# Replacing interface residues in a nanobody against an HNH endonuclease

The target is an HNH endonuclease, or possibly one domain of it: MNATEDGLEPLGEAPDLGEPRYPMSAEVTFHRARCTKCGYIETDYGDFGAMSDAGSAIDHVLDAEWFGRSAPTGELVDIGGRMVRRHQLVELICPDCQRCEVCGTAKAYPIDEHLVCAEHEDHEFEAAP

The starting design is a nanobody of 119 residues: DVQLVESGGGLVQAGGSLRLSCAASGFSSNSIELYWGRQAPGKGREWVSGIDMFDGSYYYADSVKGRFTISRDNAKNTLYLQMNNLKPEDTALYYCARLSDGRPDKPYWGQGTQVTVSS

Co-folded model of the target and the binder:
């Protein structure tokens, strides 16, 4: 088919538009807290769907009835001339996964870094790792 | 999100007293330390007094021991600093701060309240 006769004229050489100085998009990172028991990811951060800082995402759920188990580390943090032991959060547990570690019943609450029900408040656990 | 709001600063003569307050929206749980710091002009931030949330003990910088008393009201989520026998070297922006389980090495800070002690 010969389009030059009745329809399309060949375009001249394409203009050199150059390369943009920057890409038209950028990757950004956001954080959501995740239950370490069941993998559930919290999506309700009030007016937001996530946080730009992982620690803030974790604190958001800890302030909203999630349970966190932490342990001291060998590291220290300087807060303006006072050295405070750094703690490491080792578990983060959503409300649906908060069950008595002895019997599995719901309505567990924290005692000494363990979730227990009223019937197992006096249970003696081995020392945490 | 936790918000820290300080109040109670002002101008006071040397030897005088002030009581600072820090209101928060739930910093009593999941905290490693709740504390007061200060920053004088041209200097770095200095820890003043705090509560270790694991053992419940109150601690004070040597420069304020015997003059300042930290306290809290859990029902009101409020941290206090009673400052007695104030000296001109106590002049600073005073702020409350929180180390938390989610941010164990990067504190949350309030805006601060200015304390100025005249001689």

All structures and binding outcomes here are computed predictions, not measurements. Numbering runs sequentially along each chain, without an antibody scheme.

The nanobody engages two main patches. On a target helix, Asp59 takes hydrogen bonds from Ser100, Tyr108 and the Gly102 backbone, all in the binder's CDR3 loop. Nearby, binder Arg98 pairs with target Asp63, and Asn30 of CDR1 rests on target Leu62.

The second patch spans target Val77 to His87. Binder Tyr35, Trp47 and Leu99 gather around its Ile79, while binder Glu33 and Asp105 form salt bridges with its Arg82 and Arg86, respectively.

Each trial modifies the running best, which begins as this design.

## Trial 1: F54Y and R103N

Following F54Y and R103N, the complex shows greatly impaired predicted binding. Tyr54 in CDR2 keeps the phenylalanine's contact with target His87 and adds Pro72. Asn103 stays against target Gly55 and gains a hydrogen bond to Asp59. However, binder Trp47 loses its packing on target Ile79 and Gly80, and binder Asp1 approaches the like-charged target Asp63. These costs may outweigh the local gains.

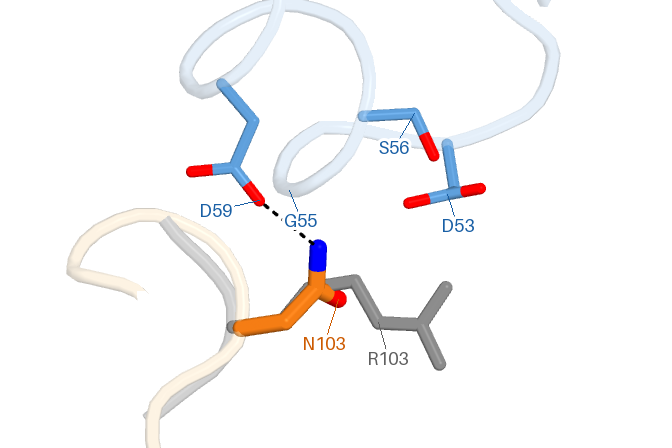
R103N is shown with the old side chain in gray, the new one in orange, and target Asp53, Gly55, Ser56 and Asp59 in blue. Here and below, any dashes link polar atoms that lie close in one sampled model; only those that persist from model to model count as bonds in the text.

## Trial 2: Y59F and D105N

The Y59F/D105N variant is predicted to bind less tightly than the running best. Phe59 lies against target Arg82 as the tyrosine does. Asn105 still touches target Val77 but, being neutral, forfeits the salt bridge to Arg86. That loss is a plausible cause, although neither replacement is tested alone.

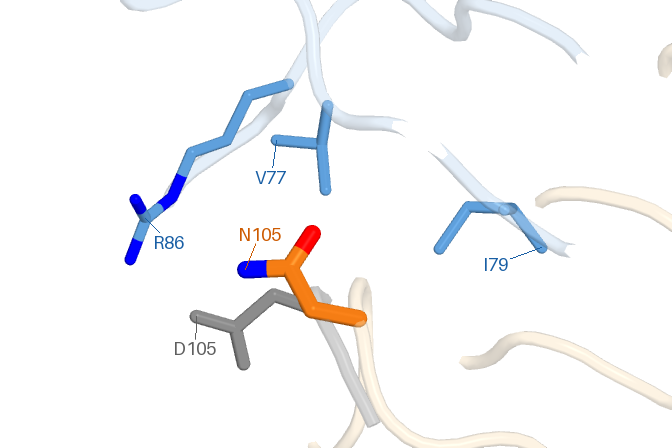
D105N is shown beside target Val77, Ile79 and Arg86.

## Trial 3: S100I

S100I appears to impair modelled binding severely. Ser100 hydrogen-bonds to target Asp59, whereas the variant cannot be placed reliably on the target. Isoleucine has no hydroxyl, and its branched hydrocarbon probably suits the neighboring carboxylate poorly.

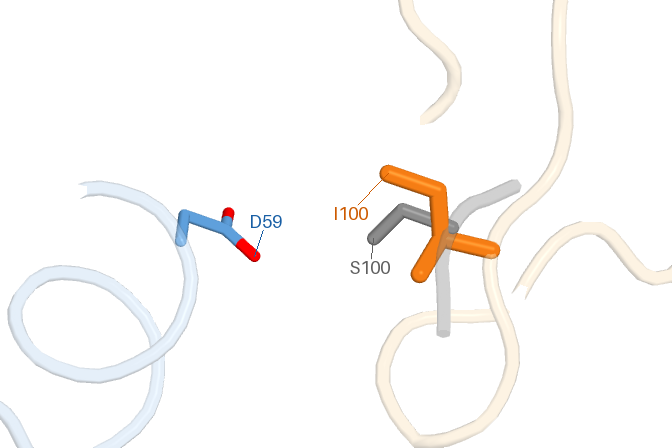
S100I is shown with target Asp59.

## Trial 4: F54Y and R103D

With F54Y and R103D, predicted binding drops sharply. The original residues touch target His87 and Gly55, respectively, and no dependable arrangement emerges for their replacements. An aspartate at 103 may be repelled by target Asp53 and Asp59, but Tyr54 could contribute too.

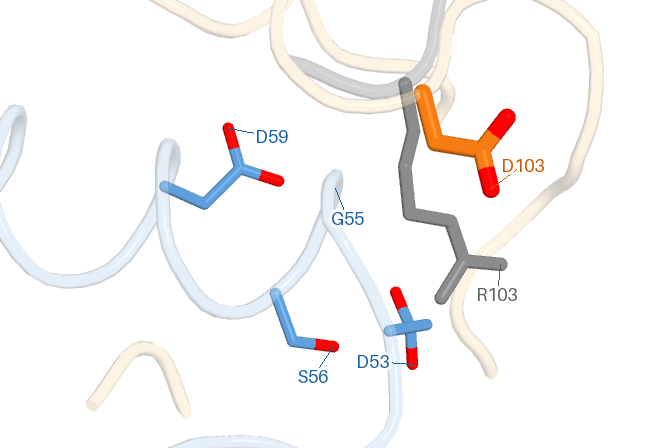
R103D is shown near target Asp53, Gly55, Ser56 and Asp59.

## Trial 5: D105Y

D105Y is computed to be a strongly affinity-reducing replacement. Asp105 lies against target Val77 and pairs with Arg86, while the tyrosine variant's placement is uncertain. Like the asparagine tried earlier, tyrosine removes the negative charge, suggesting that the salt bridge matters.

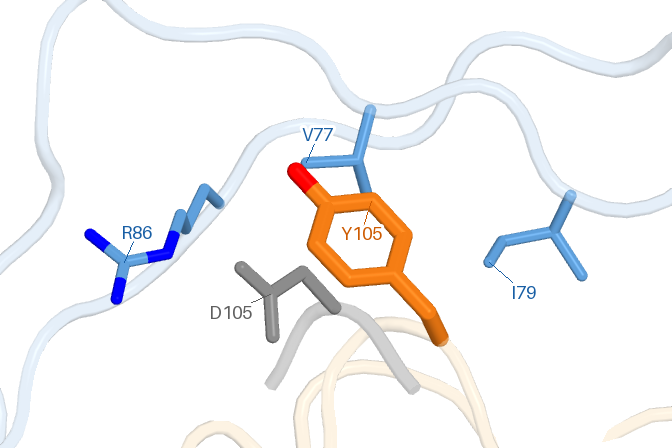
D105Y is shown with target Val77, Ile79 and Arg86.

## Trial 6: R103E

Following R103E, the modelled complex shows much weaker binding. Arg103 rests on target Gly55, and the glutamate variant has no trustworthy docking geometry. This lone replacement shows that the position is sensitive, probably because reversing its charge puts another acid beside an acidic surface.

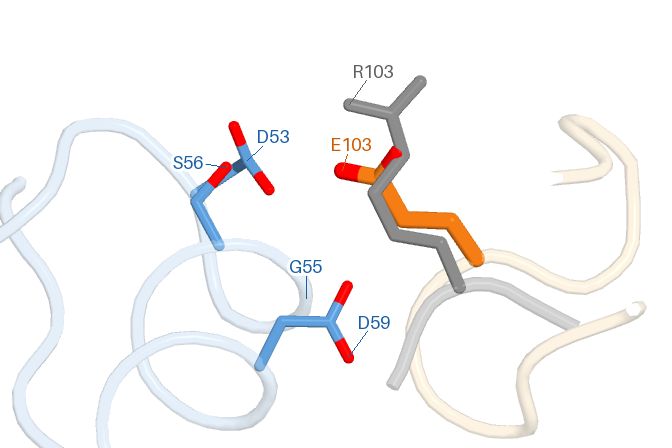
R103E is shown beside target Asp53, Gly55, Ser56 and Asp59.

## Trial 7: Y35W and Y108F

The Y35W/Y108F variant is expected to bind far less tightly than the running best. Tyr35 touches target Ile79, and Tyr108 both leans on and hydrogen-bonds to target Asp59. The new contacts cannot be assigned reliably. The larger tryptophan may crowd its site, and phenylalanine lacks the bonding hydroxyl, so either could be responsible.

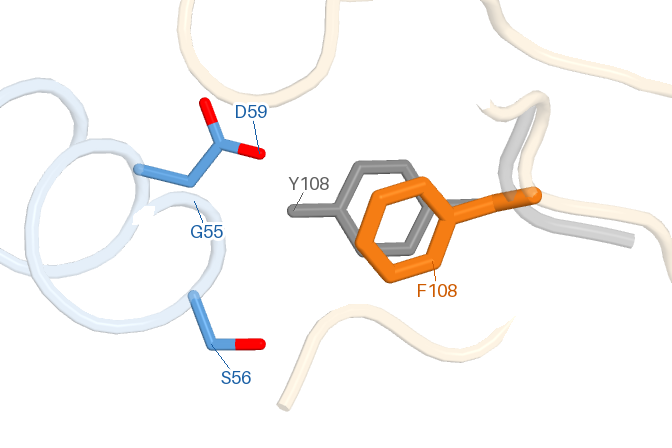
Y108F is shown with target Gly55, Ser56 and Asp59.

## Trial 8: G102S

G102S appears to leave predicted binding about the same and is not carried forward. Glycine bonds to target Asp59 through its backbone. Serine also bonds to Asp59, adds a hydrogen bond to the target's Gly55 backbone, and touches Gly55 and Ile58. Other contacts shift, with binder Asn30 losing its bond to target Leu62, so gains and losses may cancel.

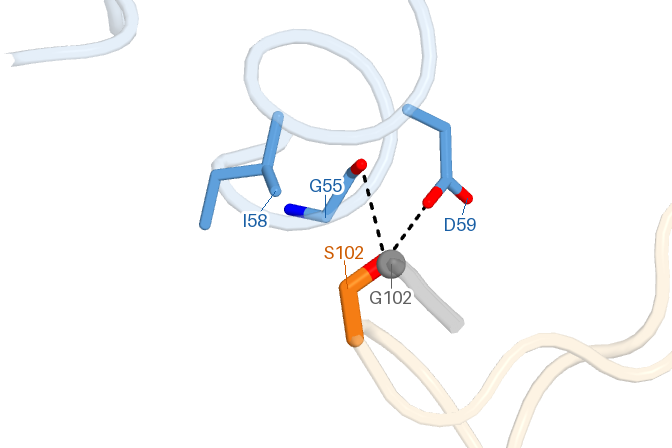
G102S is shown near target Gly55, Ile58 and Asp59.

## Trial 9: F54T

With F54T, predicted binding goes up, and this variant becomes the running best. Phenylalanine sits against target His87, which the smaller threonine only grazes. Elsewhere, binder Arg103 and Lys106 gain salt bridges to target Asp53 and binder Pro104 reaches His87, although binder Arg98 loses its bridge to target Asp63. The benefit may therefore be indirect, with removal of the ring letting CDR3 settle differently.

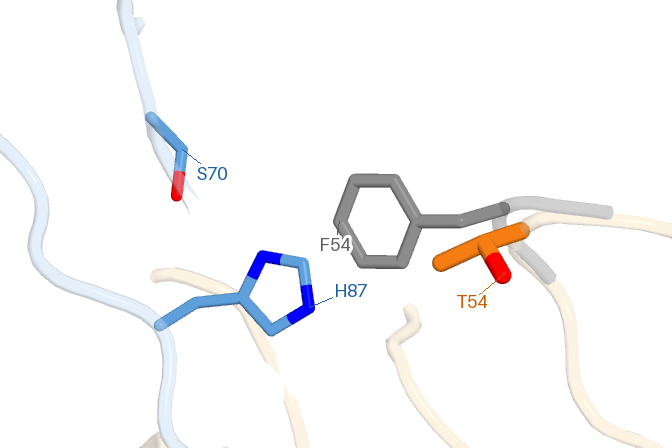
F54T is shown with target Ser70 and His87.

## Trial 10: Y59R

Y59R is predicted to reduce affinity greatly relative to the F54T design. Tyr59 lies along target Arg82, but arginine finds no lasting contact, and binder Glu33 also loses its packing on target Ile79 and Arg82. Repulsion between the two arginines is a likely explanation.

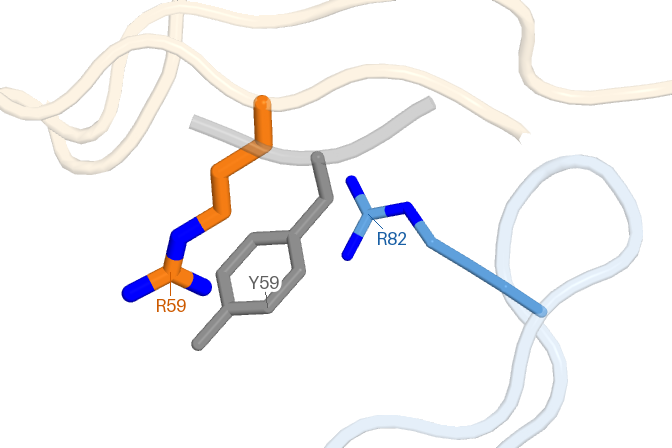
Y59R is shown beside target Arg82.

## Trial 11: N30Y

Following N30Y, computed binding is essentially unchanged, so Asn30 stays. In the running best, it touches target Leu62 and hydrogen-bonds to that residue's backbone and to Asp63. Tyrosine still touches Leu62 but extends to target Gly68, bonding to its backbone instead. This looks like an even exchange.

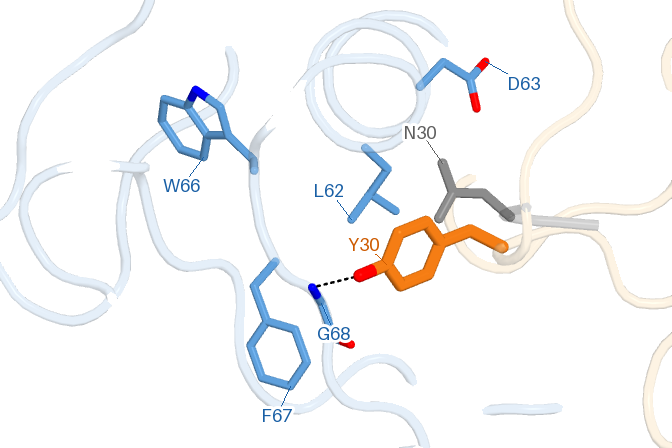
N30Y is shown with target Leu62, Asp63 and Gly68.

## Trial 12: I32L and D105S

The I32L/D105S variant is expected to bind much more weakly than the running best. Ile32 contacts target His87 and Asp105 pairs with target Arg86, but the variant has no convincing bound position. Losing the charge at 105 again offers an explanation, though leucine's different shape may also matter.

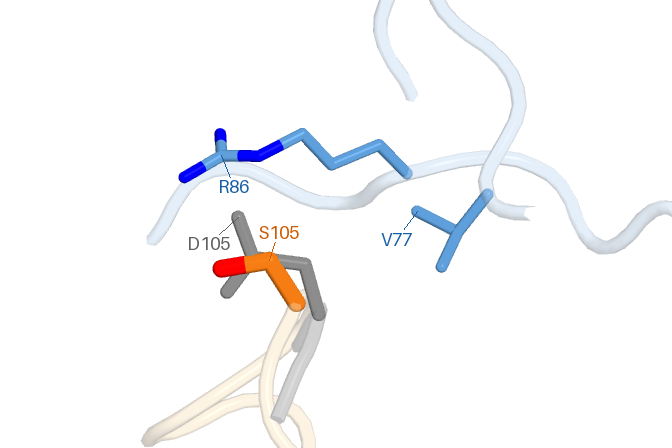
D105S is shown near target Val77 and Arg86, with the variant laid onto the earlier design's pose.

## Trial 13: R98Y and Y108A

Together, R98Y and Y108A appear to weaken modelled binding drastically. Arg98 now only brushes target Asp59 and Asp63, whereas Tyr108 packs against Asp59 and bonds to it. The variant's geometry is unresolved, but alanine offers neither ring nor hydroxyl, which may explain part of the loss.

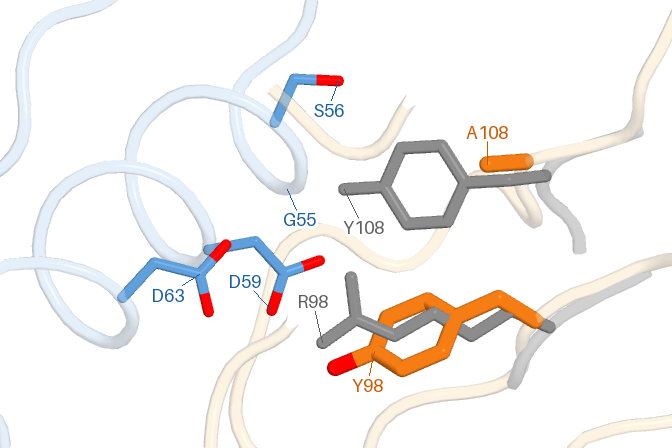
Y108A and R98Y are overlaid on the earlier design's pose, beside target Gly55, Ser56, Asp59 and Asp63.

## Trial 14: G102F

With G102F, computed binding falls steeply. Glycine holds its backbone within bonding distance of target Asp59, and the phenylalanine variant yields no reliable complex. Since serine is tolerated, this spot against the helix probably has room for a small side chain only.

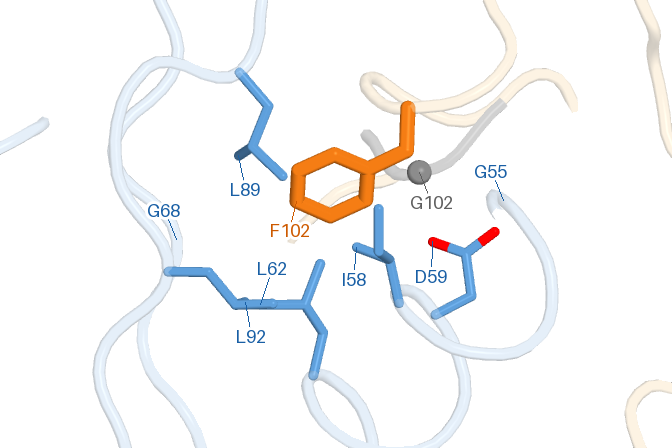
G102F is overlaid on the earlier design's pose, among target residues including Gly55, Ile58, Asp59 and Leu62.

## Trial 15: N30S and D101Y

N30S with D101Y is predicted to enhance affinity, and both join F54T in the running best. Ser30 gives up asparagine's bond to the target's Leu62 backbone but still touches Leu62, adds Asp59, and bonds to Asp63 through both backbone and side chain.

Asp101 scarcely reaches the target, whereas Tyr101 settles against its Ser70, His87 and Leu89. The ring plausibly covers a partly nonpolar surface while removing a negative charge near Asp59. The credit belongs to the pair, since neither is tested alone.

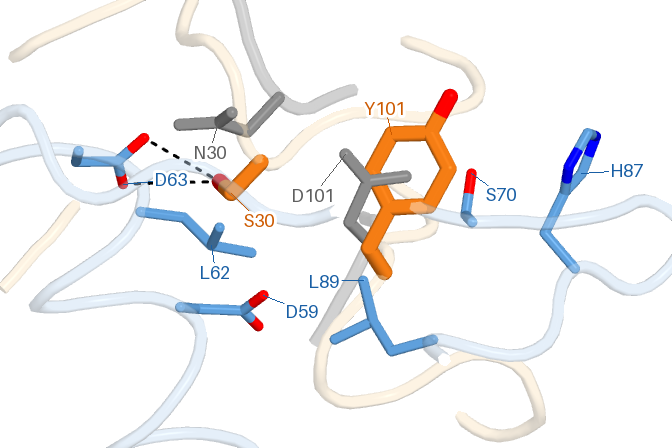
D101Y and N30S are shown with target Asp59, Leu62, Asp63, Ser70, His87 and Leu89.

## Trial 16: Y101S and Y108L

Following Y101S and Y108L, predicted binding is much poorer. Ser101 loses the ring's packing against target Ser70, His87 and Leu89, leaving only glancing contacts. Leu108 loses the hold on target Asp59 and finds no stable partner. Removing both tyrosines probably loosens CDR3 at two places.

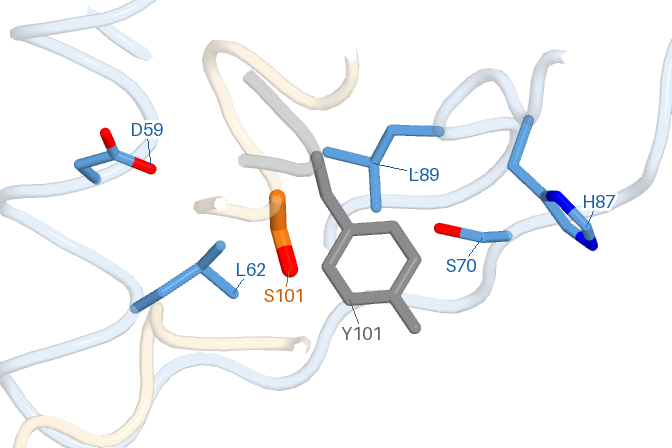
Y101S is shown near target Asp59, Leu62, Ser70, His87 and Leu89.

## Trial 17: I32R and R103D

The I32R/R103D variant is predicted to bind far less tightly than the running best. Arg32 preserves isoleucine's contact with target His87, but Asp103 hardly reaches target Gly55, and binder Trp47 loses contact with target Ile79. The result fits the earlier acidic replacements at 103, although a positive charge near target Arg85 and Arg86 may also hurt.

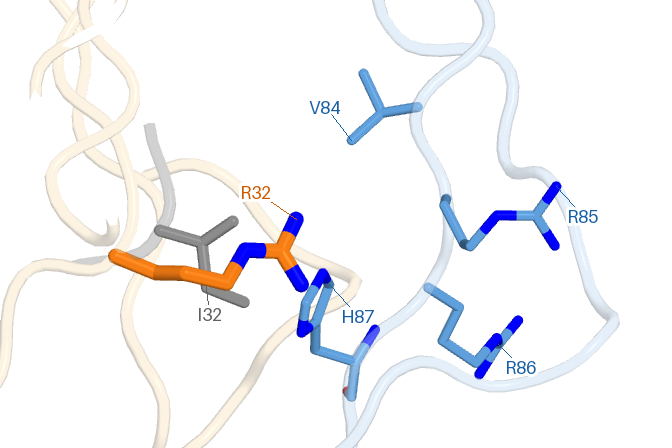
I32R is shown with target Val84, Arg85, Arg86 and His87.

## What this target wants from a binder

The best design overall carries N30S, F54T and D101Y, has a confidently modelled interface, and is predicted to bind better than the start: DVQLVESGGGLVQAGGSLRLSCAASGFSSSSIELYWGRQAPGKGREWVSGIDMTDGSYYYADSVKGRFTISRDNAKNTLYLQMNNLKPEDTALYYCARLSYGRPDKPYWGQGTQVTVSS

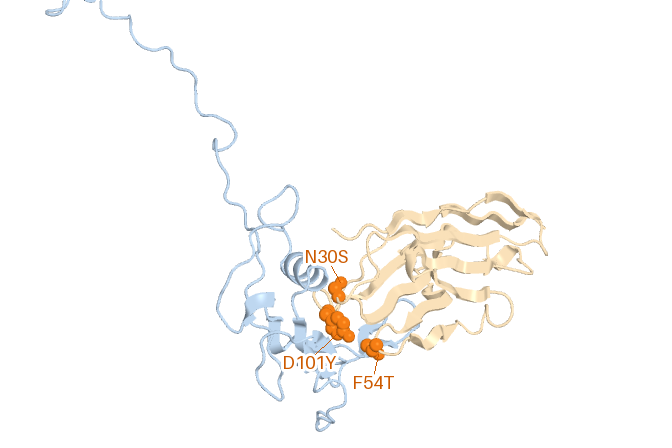
The final complex is shown with the target in pale blue, the binder in pale orange, and side chains that differ from the start as orange spheres.

Along the target's acidic helix, the predictions favor hydrogen-bond donors for Asp59, supplied by binder Ser100, Tyr108 and a small residue at 102, with a positive Arg103 nearby. On the other patch, they favor binder Asp105 opposite target Arg86, and an aromatic residue at binder position 59 against target Arg82. The best design also retains Glu33 paired with Arg82, and Tyr35, Trp47 and Leu99 around target Ile79.

Predicted gains come from threonine in place of phenylalanine at binder position 54, and from Ser30 together with Tyr101. In the binder, the predictions argue against bulky hydrophobic residues at 100 or 102, an acid at 103, arginine at 59, and loss of the charge at 105. They also discourage replacing Tyr108, though that evidence comes only from paired replacements.